# Redesigning a minibinder for an ArsR family regulator

Our target was an ArsR family transcriptional regulator from Bacillota, or possibly one domain of it.

Target sequence: MKELVEICKALSDENRITIFKRLAYGELCVCDILENLNLSQPTVSHHLKVLYQADLIHVEKRGKWKYYSINNEKVIETKQFFEMILNRSLDIEIKHCDSDCDGTR

Starting binder: SDDILDIFIDIAVALLPSPKLDPEVLEAVASLLTTLVKQLGMSKEQLEKIKEELKKAGDKNPKAREPVEKVIKAIDSLS

Backbone model:
Amino acid sequence: MKELVEICKALSDENRITIFKRLAYGELCVCDILENLNLSQPTVSHHLKVLYQADLIHVEKRGKWKYYSINNEKVIETKQFFEMILNRSLDIEIKHCDSDCDGTR
Amino acid sequence: SDDILDIFIDIAVALLPSPKLDPEVLEAVASLLTTLVKQLGMSKEQLEKIKEELKKAGDKNPKAREPVEKVIKAIDSLS
């Protein structure tokens, strides 16, 4: 629940939603993000930090440039958590262990 | 893709009727939904469908009534 609150807070800003929406079409660097926003670079960098701290985006350094992309794994994880909440009464009767310590360990 | 933000809309709408969520969670979810409806350029049909689900959520979950009313007011301000 605290994690969901952090995700909600990170996305509850008009500029951060705009940035997040653009990243859904592919990764961008800061210059690309600035192109369509009437914001300073420090302000955009702050918004990116907020999204990153909520684990909603990834950052990758390629040479001198940083590239930002959606953390699809976090989005899927959040959707799965919501599905668990909706099926609470059924979840009591359905007990699966589909992870038998994963073969990687 | 556009499906990511639709997922967050669906999550927000589905969580509000839950009686087991604390008011802090419900308020955060409603705030997210308010931001999404303002930013995504949704059709009048989509907004009306969301309003119908929100009214049901507020009726089902008294703790969500105030947060739901805030979202409905925000949707009404778009029209």

Every structure here, and every verdict on binding, came from computation rather than measurement.

## 1. Positions 5 and 14

We began by changing the binder's L to A at position 5 and A to V at position 14, which was predicted to be very harmful. Both sat in the first helix. V14 gained packing against target L86, but A5 lost leucine's hold on target F20 and K21. Alanine was probably too short to reach them.

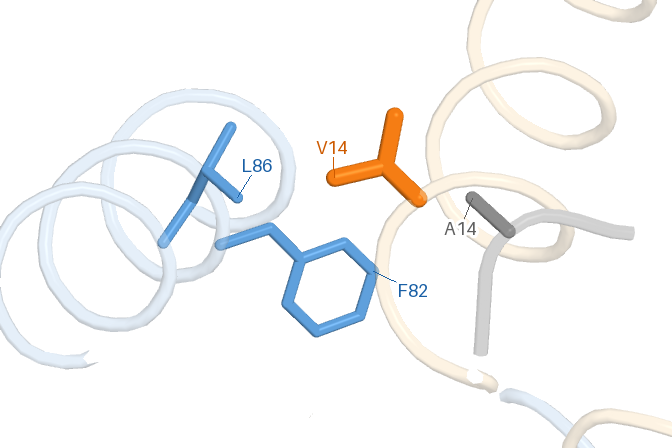
A to V at binder position 14, with target F82 and L86; old side chains are gray, new ones orange and target residues blue. In every panel, a dashed line is a polar contact in that particular model; some don't hold up in repeat predictions, and the text doesn't count them.

## 2. Positions 5 and 35

Next came L to F at position 5 and T to A at position 35, a pair predicted to be severely damaging. No reliable binding arrangement emerged. In the second helix, T35 had rested against target S12, D13 and I17, so losing its hydroxyl may have mattered, as may the added bulk at position 5.

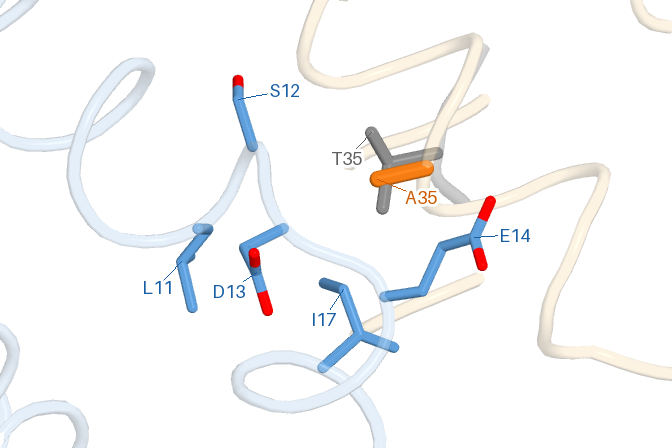
T to A at binder position 35, with target L11, S12, D13, E14 and I17.

## 3. Positions 20 and 36

Changing K to H at position 20 and L to V at position 36 was predicted to be strongly deleterious. The model could not place this variant with confidence. Binder K20, in a loop, had no stable contact, whereas L36 had leaned on target I17, making the shorter valine the likelier culprit.

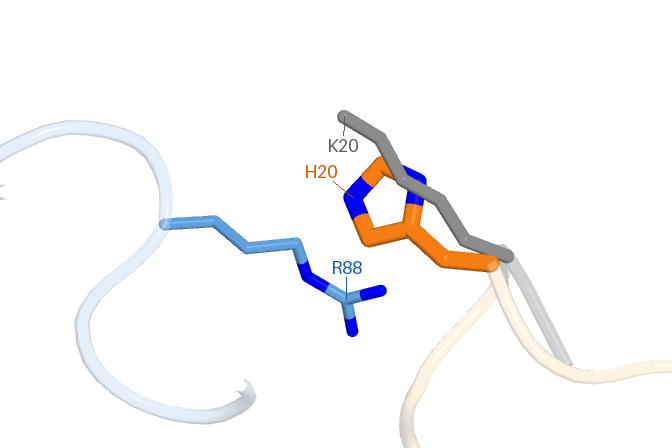
K to H at binder position 20, overlaid on the earlier design's pose, with target R88.

## 4. Positions 5, 24 and 32

This variant combined L to D at position 5, E to K at position 24 and L to F at position 32. It was predicted to be very harmful, and its placement was uncertain. Aspartate put a charge where leucine had covered target F20, while phenylalanine enlarged a side chain fitted against target C8 and L11. Binder E24 had only grazed the target.

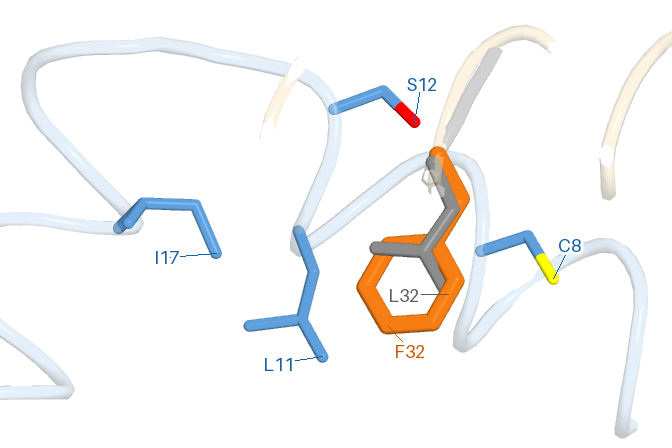
L to F at binder position 32, overlaid on the earlier design's pose, with target C8, L11, S12 and I17.

## 5. Positions 2 and 11

Changing D to P at position 2 and I to L at position 11 was predicted to be beneficial, and this variant became the incumbent, our best design so far. Near the binder's tip, proline traded a hydrogen bond to target Y25 for packing against it. L11 kept isoleucine's partners, target K79 and F82, perhaps with a better fit, and leucine also suits helices well. Either replacement could have supplied the gain.

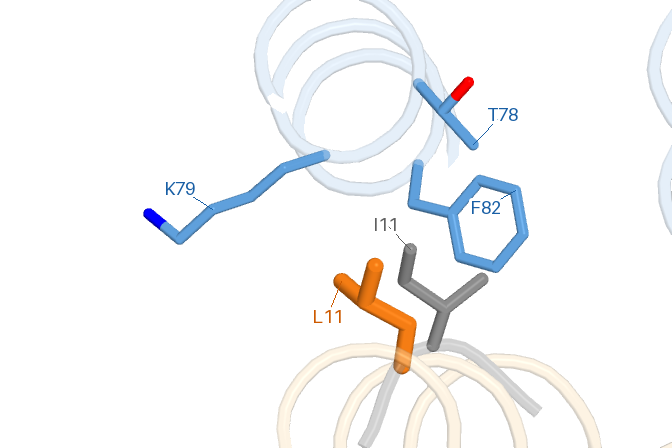
I to L at binder position 11, with target T78, K79 and F82.

## 6. Positions 5 and 36

For L to E at position 5 with L to V at position 36, the predicted effect was severely damaging, and we kept the incumbent. No convincing complex formed in the model. Both leucines had touched target I17, and L5 also covered target F20 and K21. Charging one and shortening the other plausibly undermined this greasy patch.

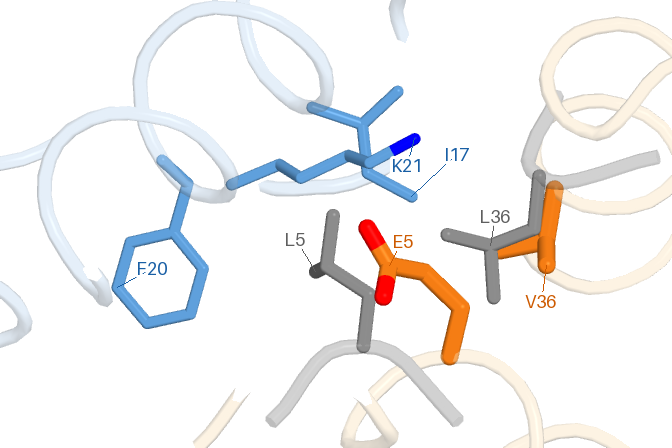
L to E at binder position 5 and L to V at position 36, with target I17, F20 and K21.

## 7. Positions 4, 15 and 21

Here we had I to L at position 4, L to R at position 15 and L to R at position 21, together predicted to be strongly deleterious. The binder found no dependable position. I4 had touched target V75, L15 target F82, I85 and L86, and L21 target I85. I suspect the arginines, whose charges would suit that nonpolar surface poorly.

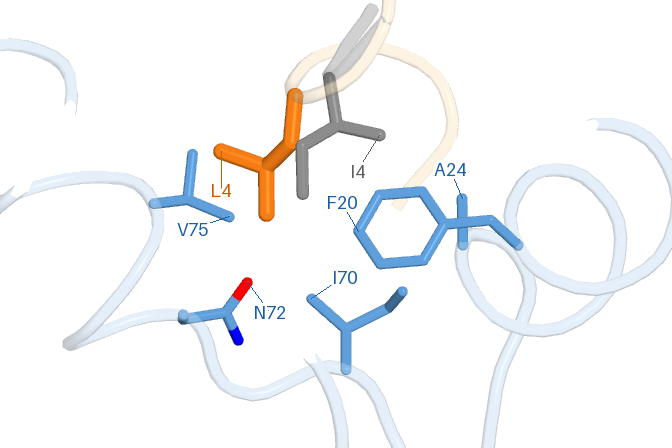
I to L at binder position 4, overlaid on the earlier design's pose, with target F20, A24, I70, N72 and V75.

## 8. Positions 7 and 24

Changing I to A at position 7 and E to K at position 24 was predicted to be harmful. Isoleucine had lain against target K79, which alanine scarcely reached. Position 24 brushed target V5 either way, so the lost packing was the more visible cause, though the charge reversal may have contributed.

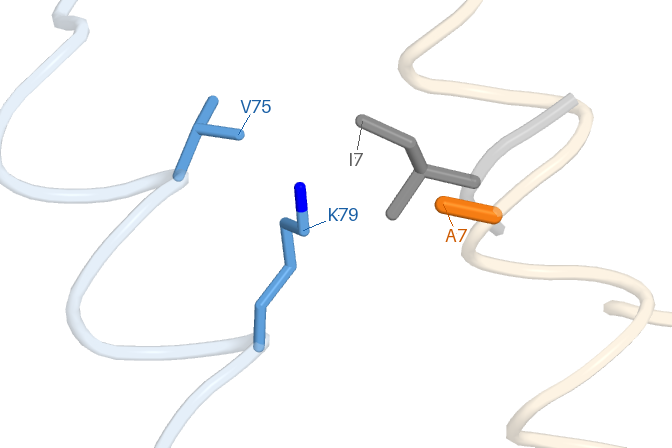
I to A at binder position 7, with target V75 and K79.

## 9. Positions 36 and 39

We then saw L to Y at position 36 and Q to Y at position 39, predicted to be advantageous and carried forward. On the second helix, Y36 kept the contact with target I17, while Y39 stayed against target E14 but left I17. Tyrosine's broad ring and polar tip may suit this partly charged surface. Farther away, binder D3 gained a salt bridge to target K21.

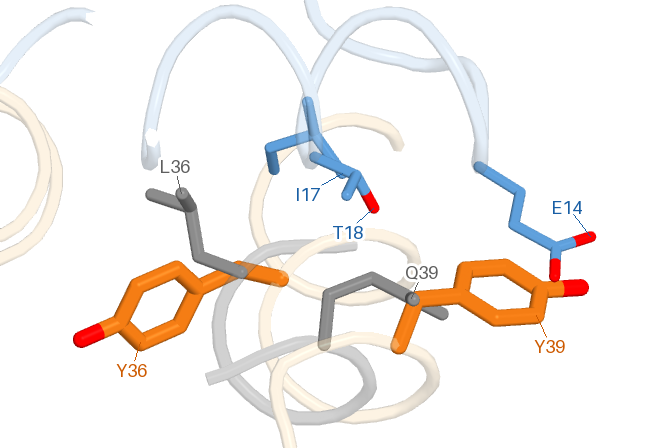
Q to Y at binder position 39 and L to Y at position 36, with target E14, I17 and T18.

## 10. Positions 8 and 39

F to I at position 8, together with Y to G at position 39, was predicted to be deleterious. Binder F8 had spanned target F20, V75 and T78, but isoleucine reached only V75. Glycine largely gave up target E14 and may also have loosened the helix. Both replacements removed aromatic surface, and the incumbent stood.

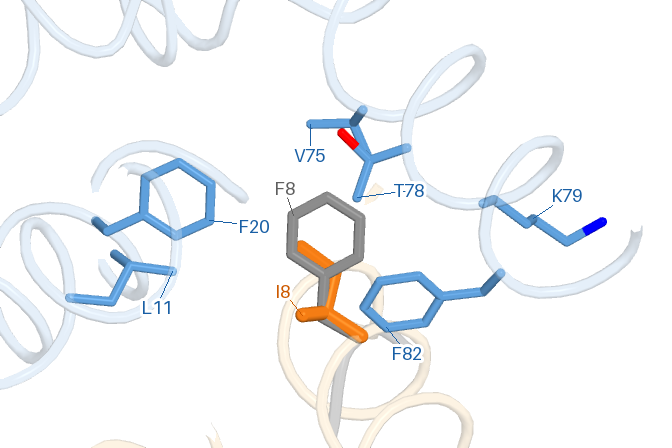
F to I at binder position 8, with target L11, F20, V75, T78, K79 and F82.

## 11. Positions 32 and 36

The prediction for L to F at position 32 and Y to R at position 36 was a very harmful one. F32 retained target C8, L11 and S12 and even added I17. R36 still touched I17 but brought positive charge near target K21, whose salt bridge with binder D6 disappeared. Repulsion was a plausible cause, although the phenylalanine was not cleared.

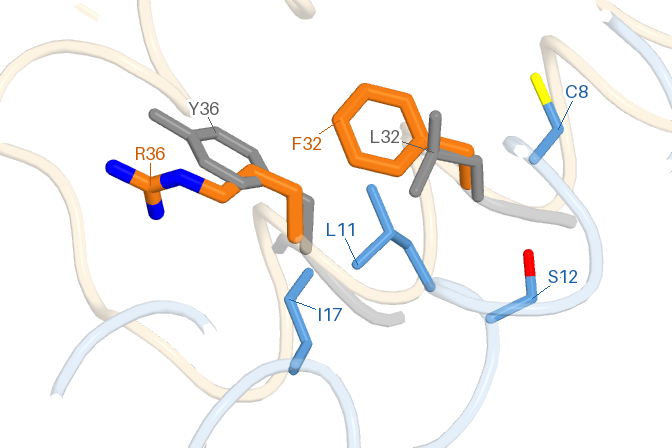
L to F at binder position 32 and Y to R at position 36, with target C8, L11, S12 and I17.

## 12. Positions 3 and 20

Changing D to E at position 3 and K to Q at position 20 was predicted to be neutral, leaving the incumbent in place. E3 lost aspartate's contacts with target K21, A24 and Y25. Q20 removed a like charge near target R88 and touched target S89. These effects may have cancelled, or neither mattered much.

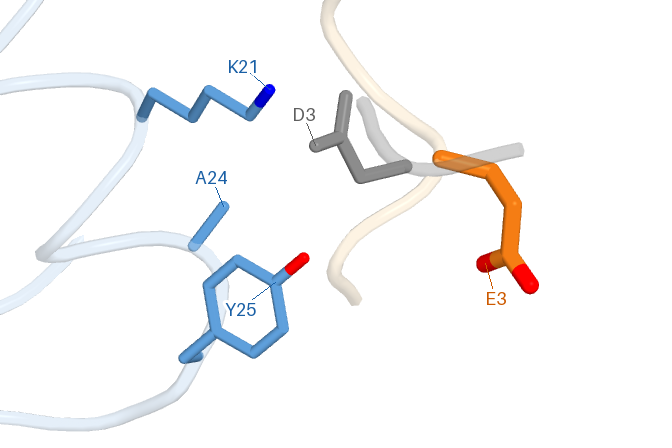
D to E at binder position 3, with target K21, A24 and Y25.

## 13. Positions 4 and 20

I to L at position 4, paired with K to Q at position 20, was predicted to be tolerated but was not adopted. Leucine met target V75 as isoleucine had, and Q20 merely skimmed target I85, R88 and S89. This strengthened the case against the arginines in variant 7.

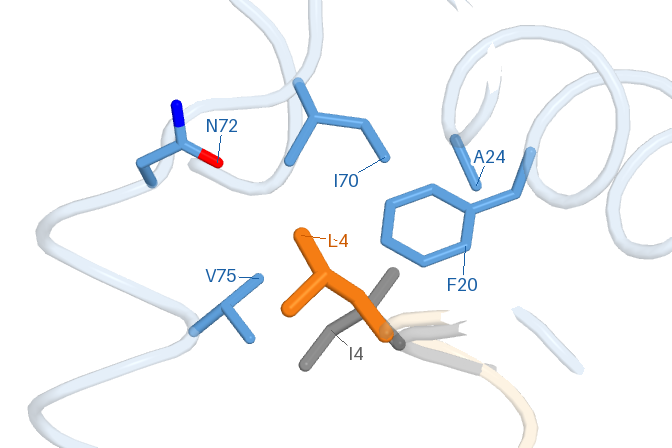
I to L at binder position 4, with target F20, A24, I70, N72 and V75.

## 14. Positions 3 and 57

With D to S at position 3 and A to M at position 57, the predicted effect was severely damaging. S3 touched only target Y25, and binder D3's and D6's salt bridges to target K21 vanished. Yet variant 12 had lost those without penalty, and position 57, in the third helix, made no lasting target contact. The contacts did not explain this drop.

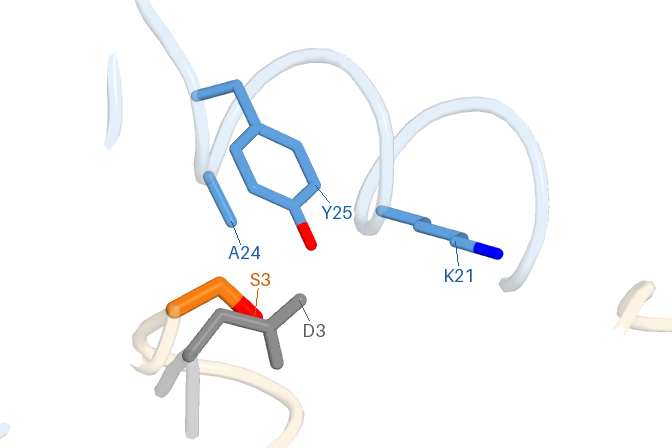
D to S at binder position 3, with target K21, A24 and Y25.

## 15. Positions 11, 21 and 36

Changing L to I at position 11, L to R at position 21 and Y to H at position 36 was predicted to be strongly deleterious. I11 kept target F82 but exchanged K79 for L4 and T78. R21 hardly reached target M1, where leucine had packed, and H36 offered target I17 a smaller, more polar ring. Any of these could have contributed.

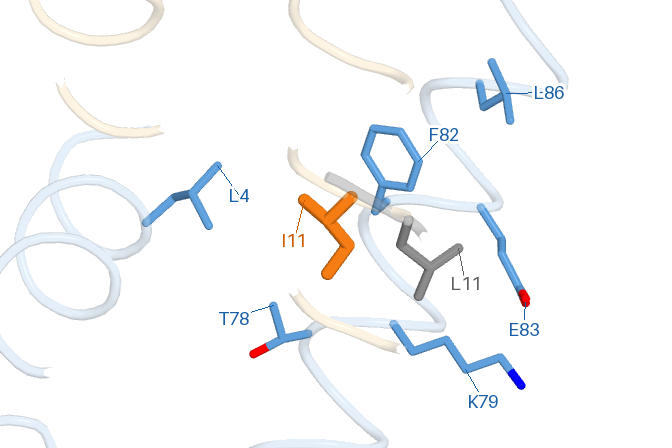
L to I at binder position 11, with target L4, T78, K79, F82, E83 and L86.

## 16. Positions 3 and 5

D to R at position 3 with L to F at position 5 was predicted to be harmful. F5 preserved leucine's contacts with target I17, F20 and K21, so the ring could be accommodated, though perhaps awkwardly. R3 lost all of aspartate's contacts, and its charge may have been unwelcome near target K21.

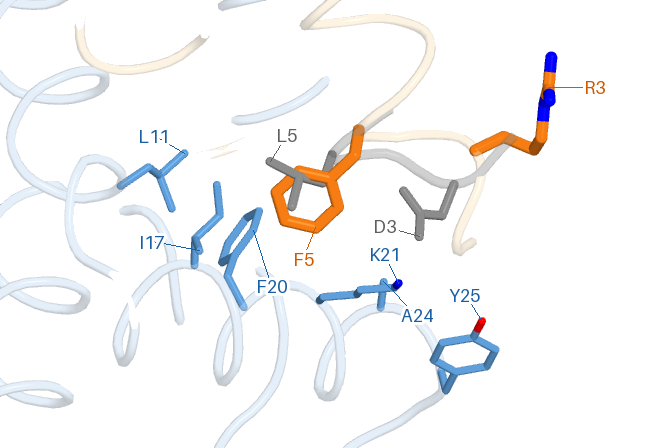
L to F at binder position 5 and D to R at position 3, with target L11, I17, F20, K21, A24 and Y25.

## 17. Positions 15 and 35

Changing L to A at position 15 and T to S at position 35 was predicted to be helpful, giving us a new incumbent. A15 kept target I85 while releasing F82 and L86. S35 stayed against target S12 and I17 and formed a hydrogen bond to the backbone of target D13. Smaller side chains may have let the helices settle better, even though binder D3 lost its salt bridge.

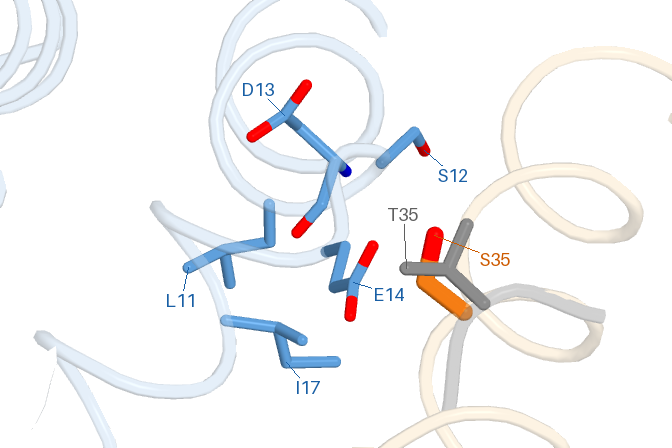
T to S at binder position 35, with target L11, S12, D13, E14 and I17.

## 18. Positions 7, 17 and 25

This variant carried I to E at position 7, P to G at position 17 and V to E at position 25. It was predicted to be beneficial and became the incumbent. E7 turned packing against target K79 into a salt bridge. E25, previously a valine against target M1 and V5, hydrogen-bonded to the M1 backbone and touched target L4. Position 17 made no persistent contact either way. The new polar pairings may have helped, but none was tested alone.

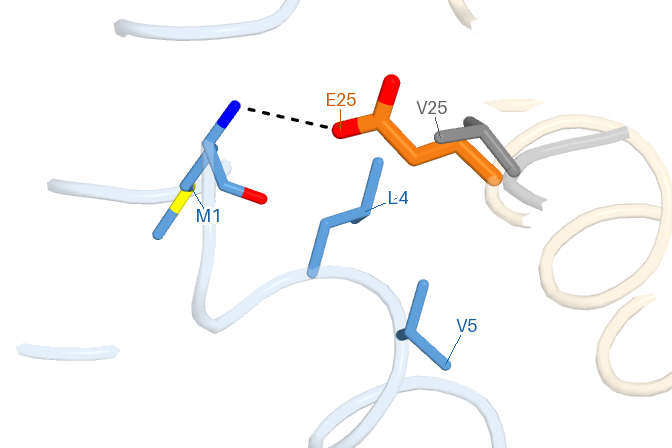
V to E at binder position 25, with target M1, L4 and V5.

## What this target wanted

That last incumbent was the best design overall, predicted to bind far better than the start, with a confidently modelled interface. It accumulated the replacements from variants 5, 9, 17 and 18.

Final binder: SPDILDEFIDLAVAALGSPKLDPEELEAVASLLTSYVKYLGMSKEQLEKIKEELKKAGDKNPKAREPVEKVIKAIDSLS

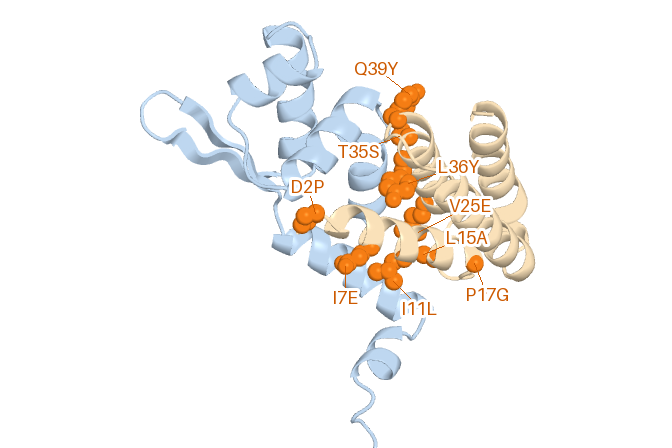
The final complex, with the target pale blue, the binder pale orange and side chains that differ from the start as orange spheres.

Replacements always came in groups, so each preference is an inference. The predictions favored a nonpolar face on the binder's first helix: isoleucine or leucine at position 4 against target V75, leucine at 5 against target F20 and K21, and phenylalanine at 8 and leucine at 11 against target K79 and F82. Alanine sufficed at 15. Nearby, binder acids at 6 and 7 paired with target K21 and K79.

On the second helix, they favored glutamate at 25 by the target's N-terminus, leucine at 32 against target C8 and L11, serine at 35 by the target D13 backbone, and tyrosines at 36 and 39 against target I17 and E14.

They argued against shrinking or charging binder position 5, putting phenylalanine at 5 or 32, using valine at 36, and stripping away the rings at 8 and 39. They also disfavored arginine at 15 and 21, beside the target's nonpolar surface, and at 3 and 36, near its K21.